# Mutating a minibinder against an hnRNP M RRM domain

The target is an RRM domain of human heterogeneous nuclear ribonucleoprotein M.

Target sequence: STVFVANLDYKVGWKKLKEVFSMAGVVVRADILEDKDGKSRGIGTVTFEQSIEAVQAISMFNGQLLFDRPMHVKMDER

Starting binder sequence: SQELRDTKALLELLPRGVAQFEARYGRQVKRIAASGDKEGMRKLLARGAKNARRFARIHKELVERIERLEAQ

The predicted pose of the binder on its target:
Amino acid sequence: STVFVANLDYKVGWKKLKEVFSMAGVVVRADILEDKDGKSRGIGTVTFEQSIEAVQAISMFNGQLLFDRPMHVKMDER
Amino acid sequence: SQELRDTKALLELLPRGVAQFEARYGRQVKRIAASGDKEGMRKLLARGAKNARRFARIHKELVERIERLEAQ
């Protein structure tokens, strides 16, 4: 029930990610992946309460602009 | 501003999220009602209420944010 989100502007923190993706479902957890220096990798994950919500999130947000960058959203297969 | 554009875009997407939820919810209501599953119906109604509150909160927050940003 988790989506993988890429091509994020580095200003996008977990709070913004959760806010945006809450439109598709109940967000249990949102994370921004960081490198060893604590800098954003432009990648995050969003876990929903139900798997159908993750499918809806892909439909709603893949290709959608956030801070003028199109988000790349796909199902986290694992 | 960038924040204002992003916030307006999110507000414009909200009806799609509502519509998707309502379509799915309606199908679930029909299925559970046909089965007679009393516990399933109780859980489904609770989920409906939770989601209605989520949409209302998101709507309010986005509208208020737009108002604040336009007042700057």

Every structure and binding effect described here is predicted by computation, not measured.

## L14T + R47S

Binder Leu14 rests against target Met23, and binder Arg47 grazes target Gln50. What happens when both become small polar residues?

Prediction: The modelled interaction is about as strong as before, so the starting sequence remains the working design. Thr14 still meets target Met23, while Ser47 has no lasting partner. The binder shifts, gaining salt bridges from its Asp6 to target Lys11 and Lys16 but losing other contacts, which may balance out.

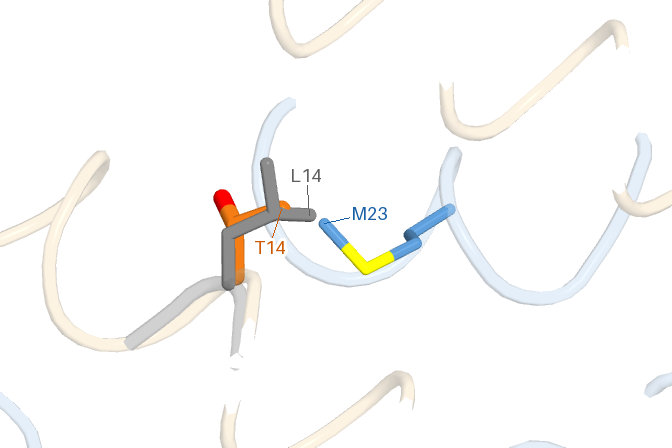
L14T beside target Met23, with the old binder overlaid on the new pose, the old side chain gray, the new one orange and the target blue. Throughout, dashed lines are the polar contacts of just the one model drawn; only those that persist from model to model count as bonds in the text.

## R65K

Binder Arg65 forms a salt bridge with target Glu19, near the like charge of target Lys16. Can lysine take its place?

Prediction: The modelled interaction gets weaker, and the binder cannot be placed reliably. Since the charge is preserved, arginine's reach or hydrogen-bonding geometry may matter.

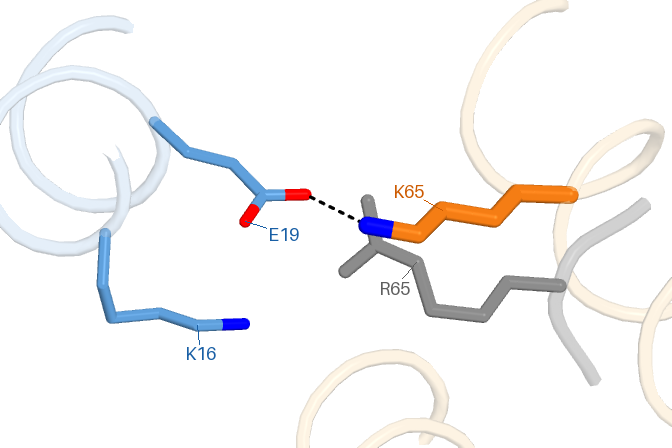
R65K with target Lys16 and Glu19.

## Q2L + L11K + L14A + I58V

Binder Gln2 touches target Phe67, and binder Leu11 has no regular partner. The binder's Leu14 and Ile58 both meet target Met23, with Ile58 also reaching target Ser22. How do the four mutations fare together?

Prediction: This variant is far less likely to bind, by the model, and has no dependable pose. Trimming two side chains around Met23 plausibly costs hydrophobic packing, though no mutation is isolated.

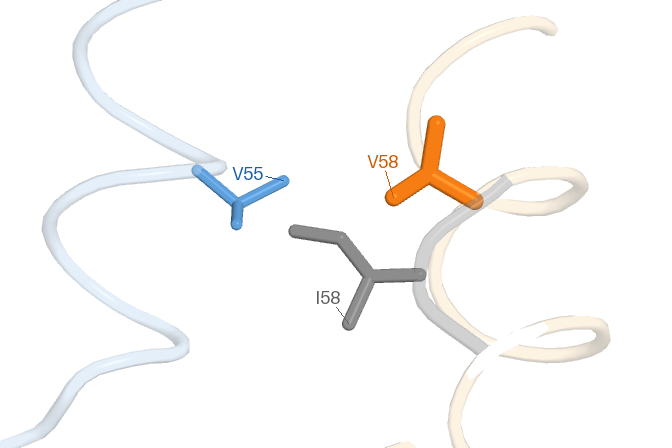
I58V and target Val55, with the old binder overlaid on the new pose.

## R5V

Binder Arg5 makes a salt bridge with target Asp68. What does a short, uncharged valine do here?

Prediction: The modelled interaction gets much stronger, and this becomes the working design. Val5 itself makes no persistent contact. The binder repositions, bringing its Ala9, Leu10 and Leu13 against target Phe67, Glu19 and Val20, respectively. The gain may come from this new seating of the first helix.

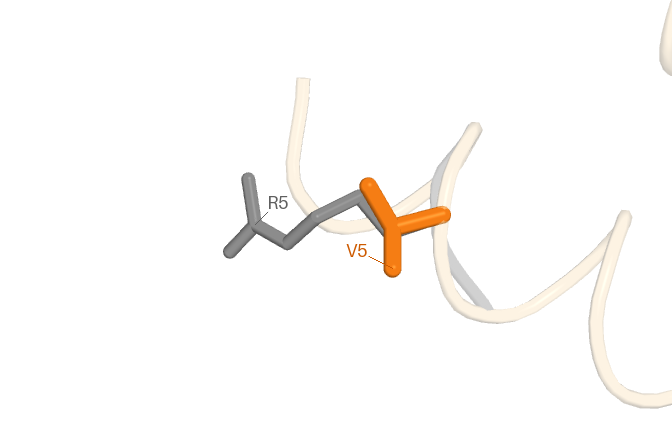
R5V, with the old binder overlaid on the new pose and no target residue close enough to draw.

## R16K + Y25V

Binder Arg16 hydrogen-bonds to the backbone of target Leu65 and, through its own backbone, to target Gln64. Binder Tyr25 has no consistent target contact. What follows from shortening both?

Prediction: The pair is predicted to destabilize the complex greatly, leaving its arrangement uncertain. Lysine may miss arginine's bond to Leu65, or Tyr25 may support the binder's fold.

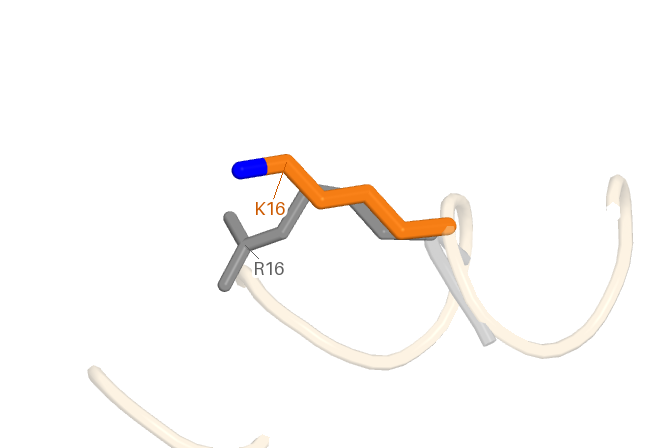
R16K, with the old binder superimposed on the new pose and no target residue in drawing range.

## L10E + L62I

Binder Leu10 lies against target Glu19 and Met23, and binder Leu62 just brushes that methionine. How are an acid and a leucine isomer received?

Prediction: Binding becomes far less likely, by the model, and no reliable pose emerges. Glu10 could both lose hydrophobic contact and repel target Glu19, although L62I may contribute.

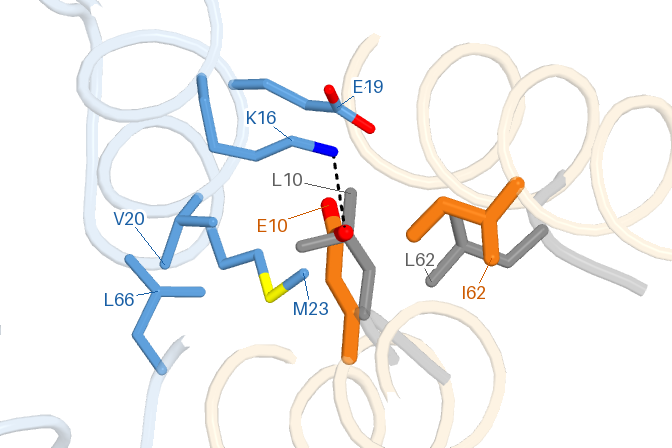
L10E + L62I with target Lys16, Glu19, Val20, Met23 and Leu66.

## L13I

Binder Leu13 nestles among target Val20, Phe61, Gln64 and Met71. Does moving its branch point matter?

Prediction: The modelled interaction weakens. Ile13 touches only target Phe61 and Leu66, and despite new contacts elsewhere, binder Asp6 and Ala9 lose target Phe67. This largely hydrophobic pocket seems to select for shape as well as greasiness.

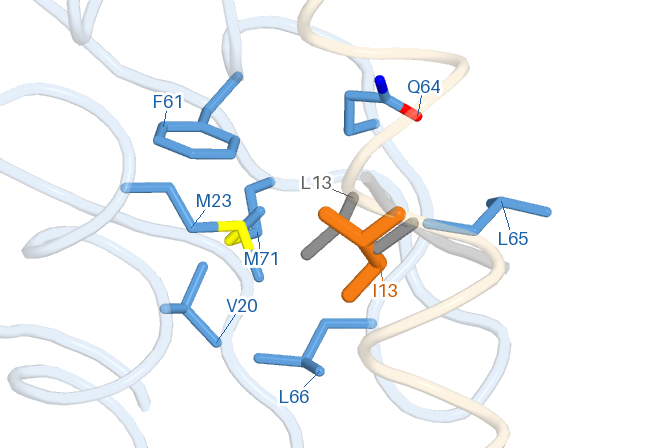
L13I among target Val20, Phe61, Gln64, Leu66 and Met71.

## L10S + L13M

Binder Leu10 contacts target Glu19 and Met23, while binder Leu13 fills the pocket by target Phe61. What if they become serine and methionine?

Prediction: A large destabilization of the complex is predicted, with no trustworthy placement. Serine offers little nonpolar surface and flexible methionine may fit the pocket less snugly, but their effects cannot be separated.

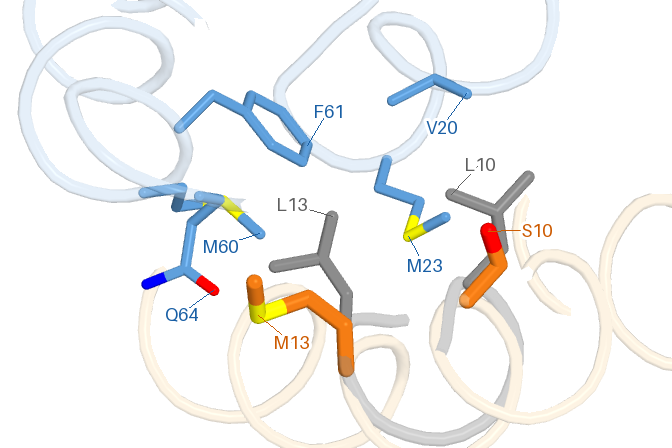
L10S + L13M with target Val20, Met23, Met60, Phe61 and Gln64, the old binder overlaid on the new pose.

## Q20E

Binder Gln20 hydrogen-bonds to target Gln64 and to the backbone of target Ser59, Met60 and Asn62. Can the similarly shaped glutamate substitute?

Prediction: The modelled interaction gets much weaker, and the pose is unresolved. Glutamine's amide can donate hydrogen bonds to backbone carbonyls. A carboxylate cannot, and is probably repelled by them.

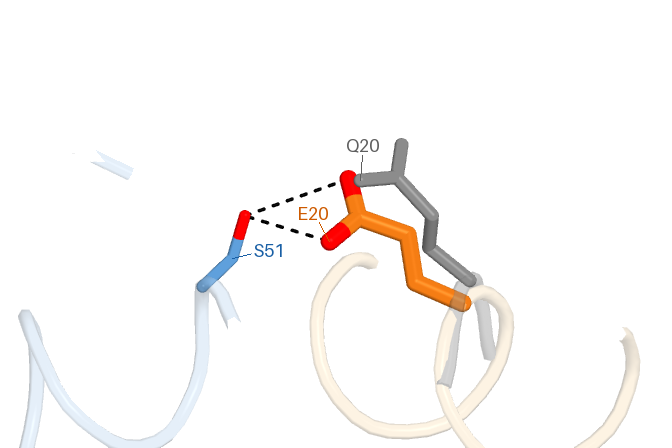
Q20E and target Ser51, with the old binder superimposed on the new pose.

## R54L

Binder Arg54, on the second helix, leans on target Ala24. How does leucine serve there?

Prediction: By the model, this variant is much less likely to bind, and it finds no convincing pose. The Ala24 contact alone does not explain so large an effect; arginine's length or charge may be involved.

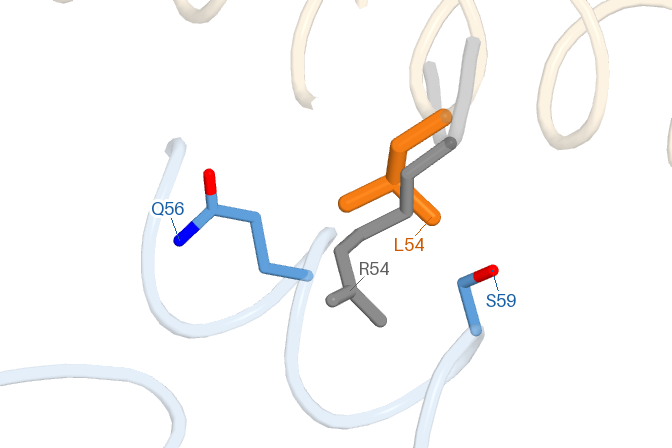
R54L with target Gln56 and Ser59, the old binder overlaid on the new pose.

## L14F + G17A + Q20R + R47Y

Binder Leu14 touches target Met23, and binder Gly17 skims target Met60 and Gln64. Binder Gln20 bonds to Gln64 and the nearby target backbone, while binder Arg47 rests on target Ile52. What comes of changing all four?

Prediction: Together they are predicted to stabilize the complex greatly, and all enter the working design. Phe14 keeps the Met23 contact, and Ala17 sets its methyl against target Met60 and Phe61. Arg20 bonds to the backbone of target Ser59 and Asn62 while lying along Met60 and Gln64. Tyr47 hydrogen-bonds to target Gln56. Fuller packing with a donor retained at position 20 is a plausible reason, though no single mutation can take the credit.

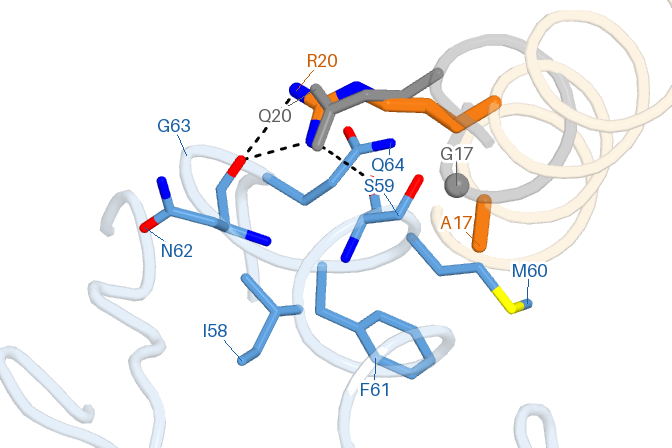
G17A + Q20R beside the target stretch from Ile58 to Gln64.

## V5R

Binder Val5 has no lasting contact with the target. What happens if the original arginine returns?

Prediction: The modelled interaction is essentially unchanged, and the working design keeps valine. Arg5 does not regain its salt bridge, so the earlier benefit of R5V apparently depends on the surrounding sequence and pose.

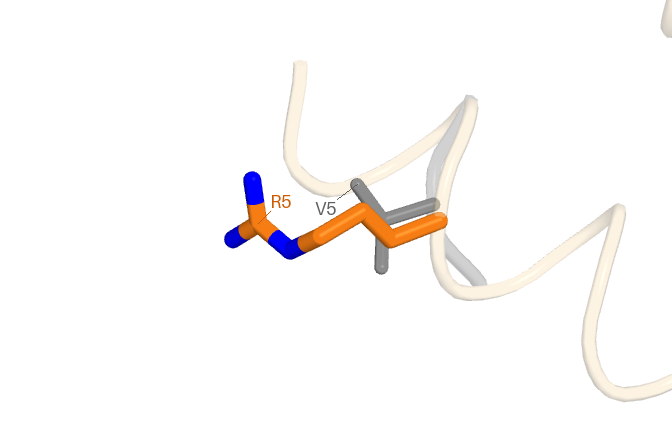
V5R, with no target residue near enough to show.

## P15N + A56E

Neither binder Pro15, in the first helix, nor binder Ala56, in the second, steadily touches the target. Does replacing them make a difference?

Prediction: The variant is slightly more likely to bind, by the model, and becomes the working design. Neither new residue engages the target, but binder Leu13 adds a contact with target Leu66. Removing proline may relax the helix, although A56E could also be responsible.

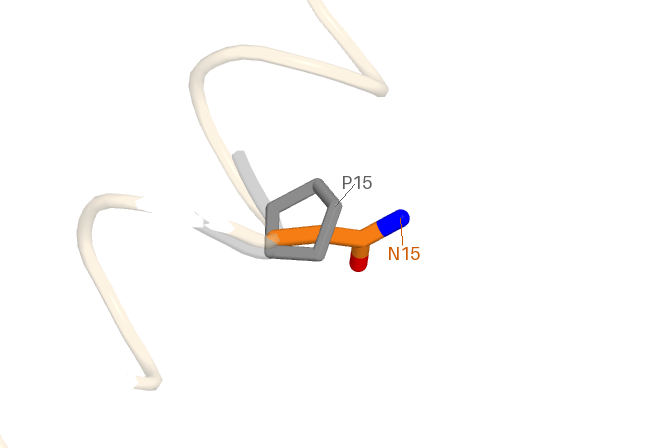
P15N, with no target residue within drawing distance.

## L10F

Binder Leu10 now lies against target Lys16. How does an aromatic ring fit?

Prediction: The mutation is predicted to destabilize the complex. Phe10 reaches target Glu19, Val20 and Met23, but binder Asp6 loses its salt bridge to target Lys11, and binder Asp6 and Ala9 both leave target Phe67. The ring may pry this end of the helix away.

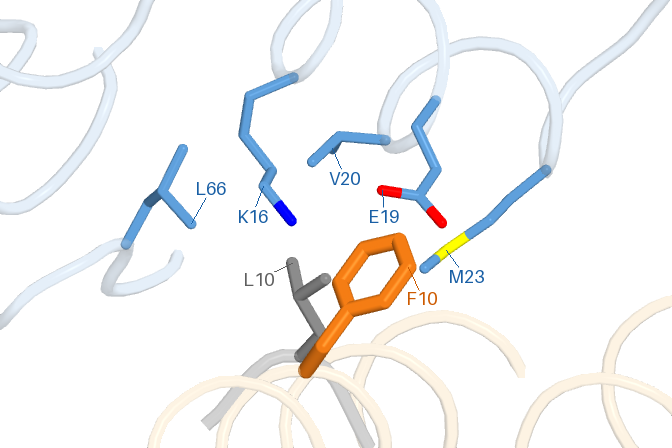
L10F among target Lys16, Glu19, Val20, Met23 and Leu66.

## A9L

Binder Ala9 sits against target Phe67. What does a larger hydrophobic side chain change?

Prediction: The likelihood of binding holds about level, by the model, and alanine stays. Leu9 touches the same ring and finds no further partner, suggesting that extra bulk adds little.

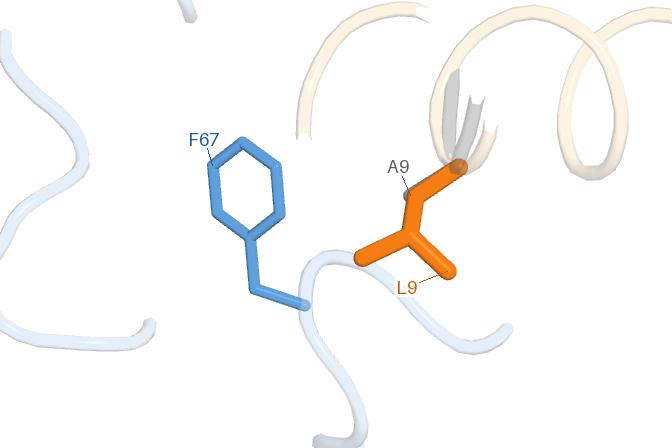
A9L beside target Phe67.

## L10D + V18I

Binder Leu10 contacts target Lys16, and binder Val18 lightly touches target Met60. What results from introducing aspartate and isoleucine?

Prediction: The modelled interaction gets weaker. Asp10 forms a salt bridge with target Lys16 but sits near negatively charged target Glu19, while Ile18 meets target Met23. Despite gains elsewhere, the contacts with target Lys11 and Phe67 disappear, as with L10F. That loss and the repulsion may outweigh the new bridge, though V18I's share is unknown.

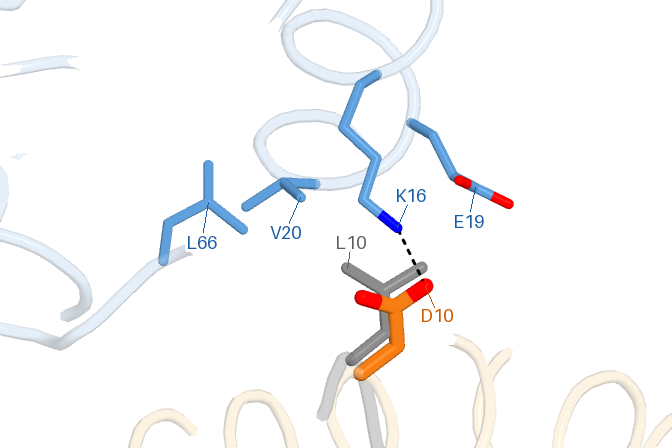
L10D with target Lys16, Glu19, Val20 and Leu66.

## The final design and what the target wants

The best design carries R5V + L14F + P15N + G17A + Q20R + R47Y + A56E. By the model, it is far more likely to bind than the starting design, and its interface is predicted with confidence.

Final sequence: SQELVDTKALLELFNRAVARFEARYGRQVKRIAASGDKEGMRKLLAYGAKNARRFERIHKELVERIERLEAQ

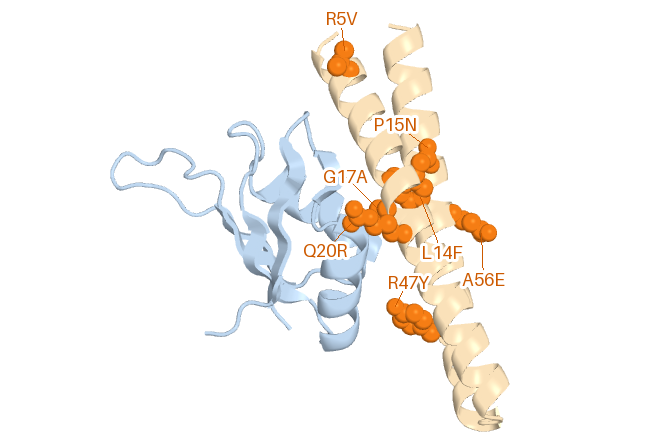
The final complex, with the target pale blue, the binder pale orange and the mutated side chains as orange spheres.

The predictions favor a hydrophobic center, with binder Leu13 in the pocket of target Val20, Phe61, Leu66 and Met71. Beside it, binder Phe14 and Ile58 cover target Met23, while binder Ala17, Phe21 and Phe55 surround target Met60.

Around this center they favor long hydrogen-bond donors: binder Arg16 and Arg20 for the target backbone, and binder Tyr47 for target Gln56. They also favor keeping binder Arg54 by target Ala24, binder Arg65 paired with target Glu19, and binder Leu10, which appears to let binder Asp6 and Ala9 stay against target Phe67.

The predictions argue against an acid at binder position 20, isoleucine at 13, polar or aromatic replacements at 10, leucine at 54 and lysine at 65. A new contact is worth weighing against those it displaces.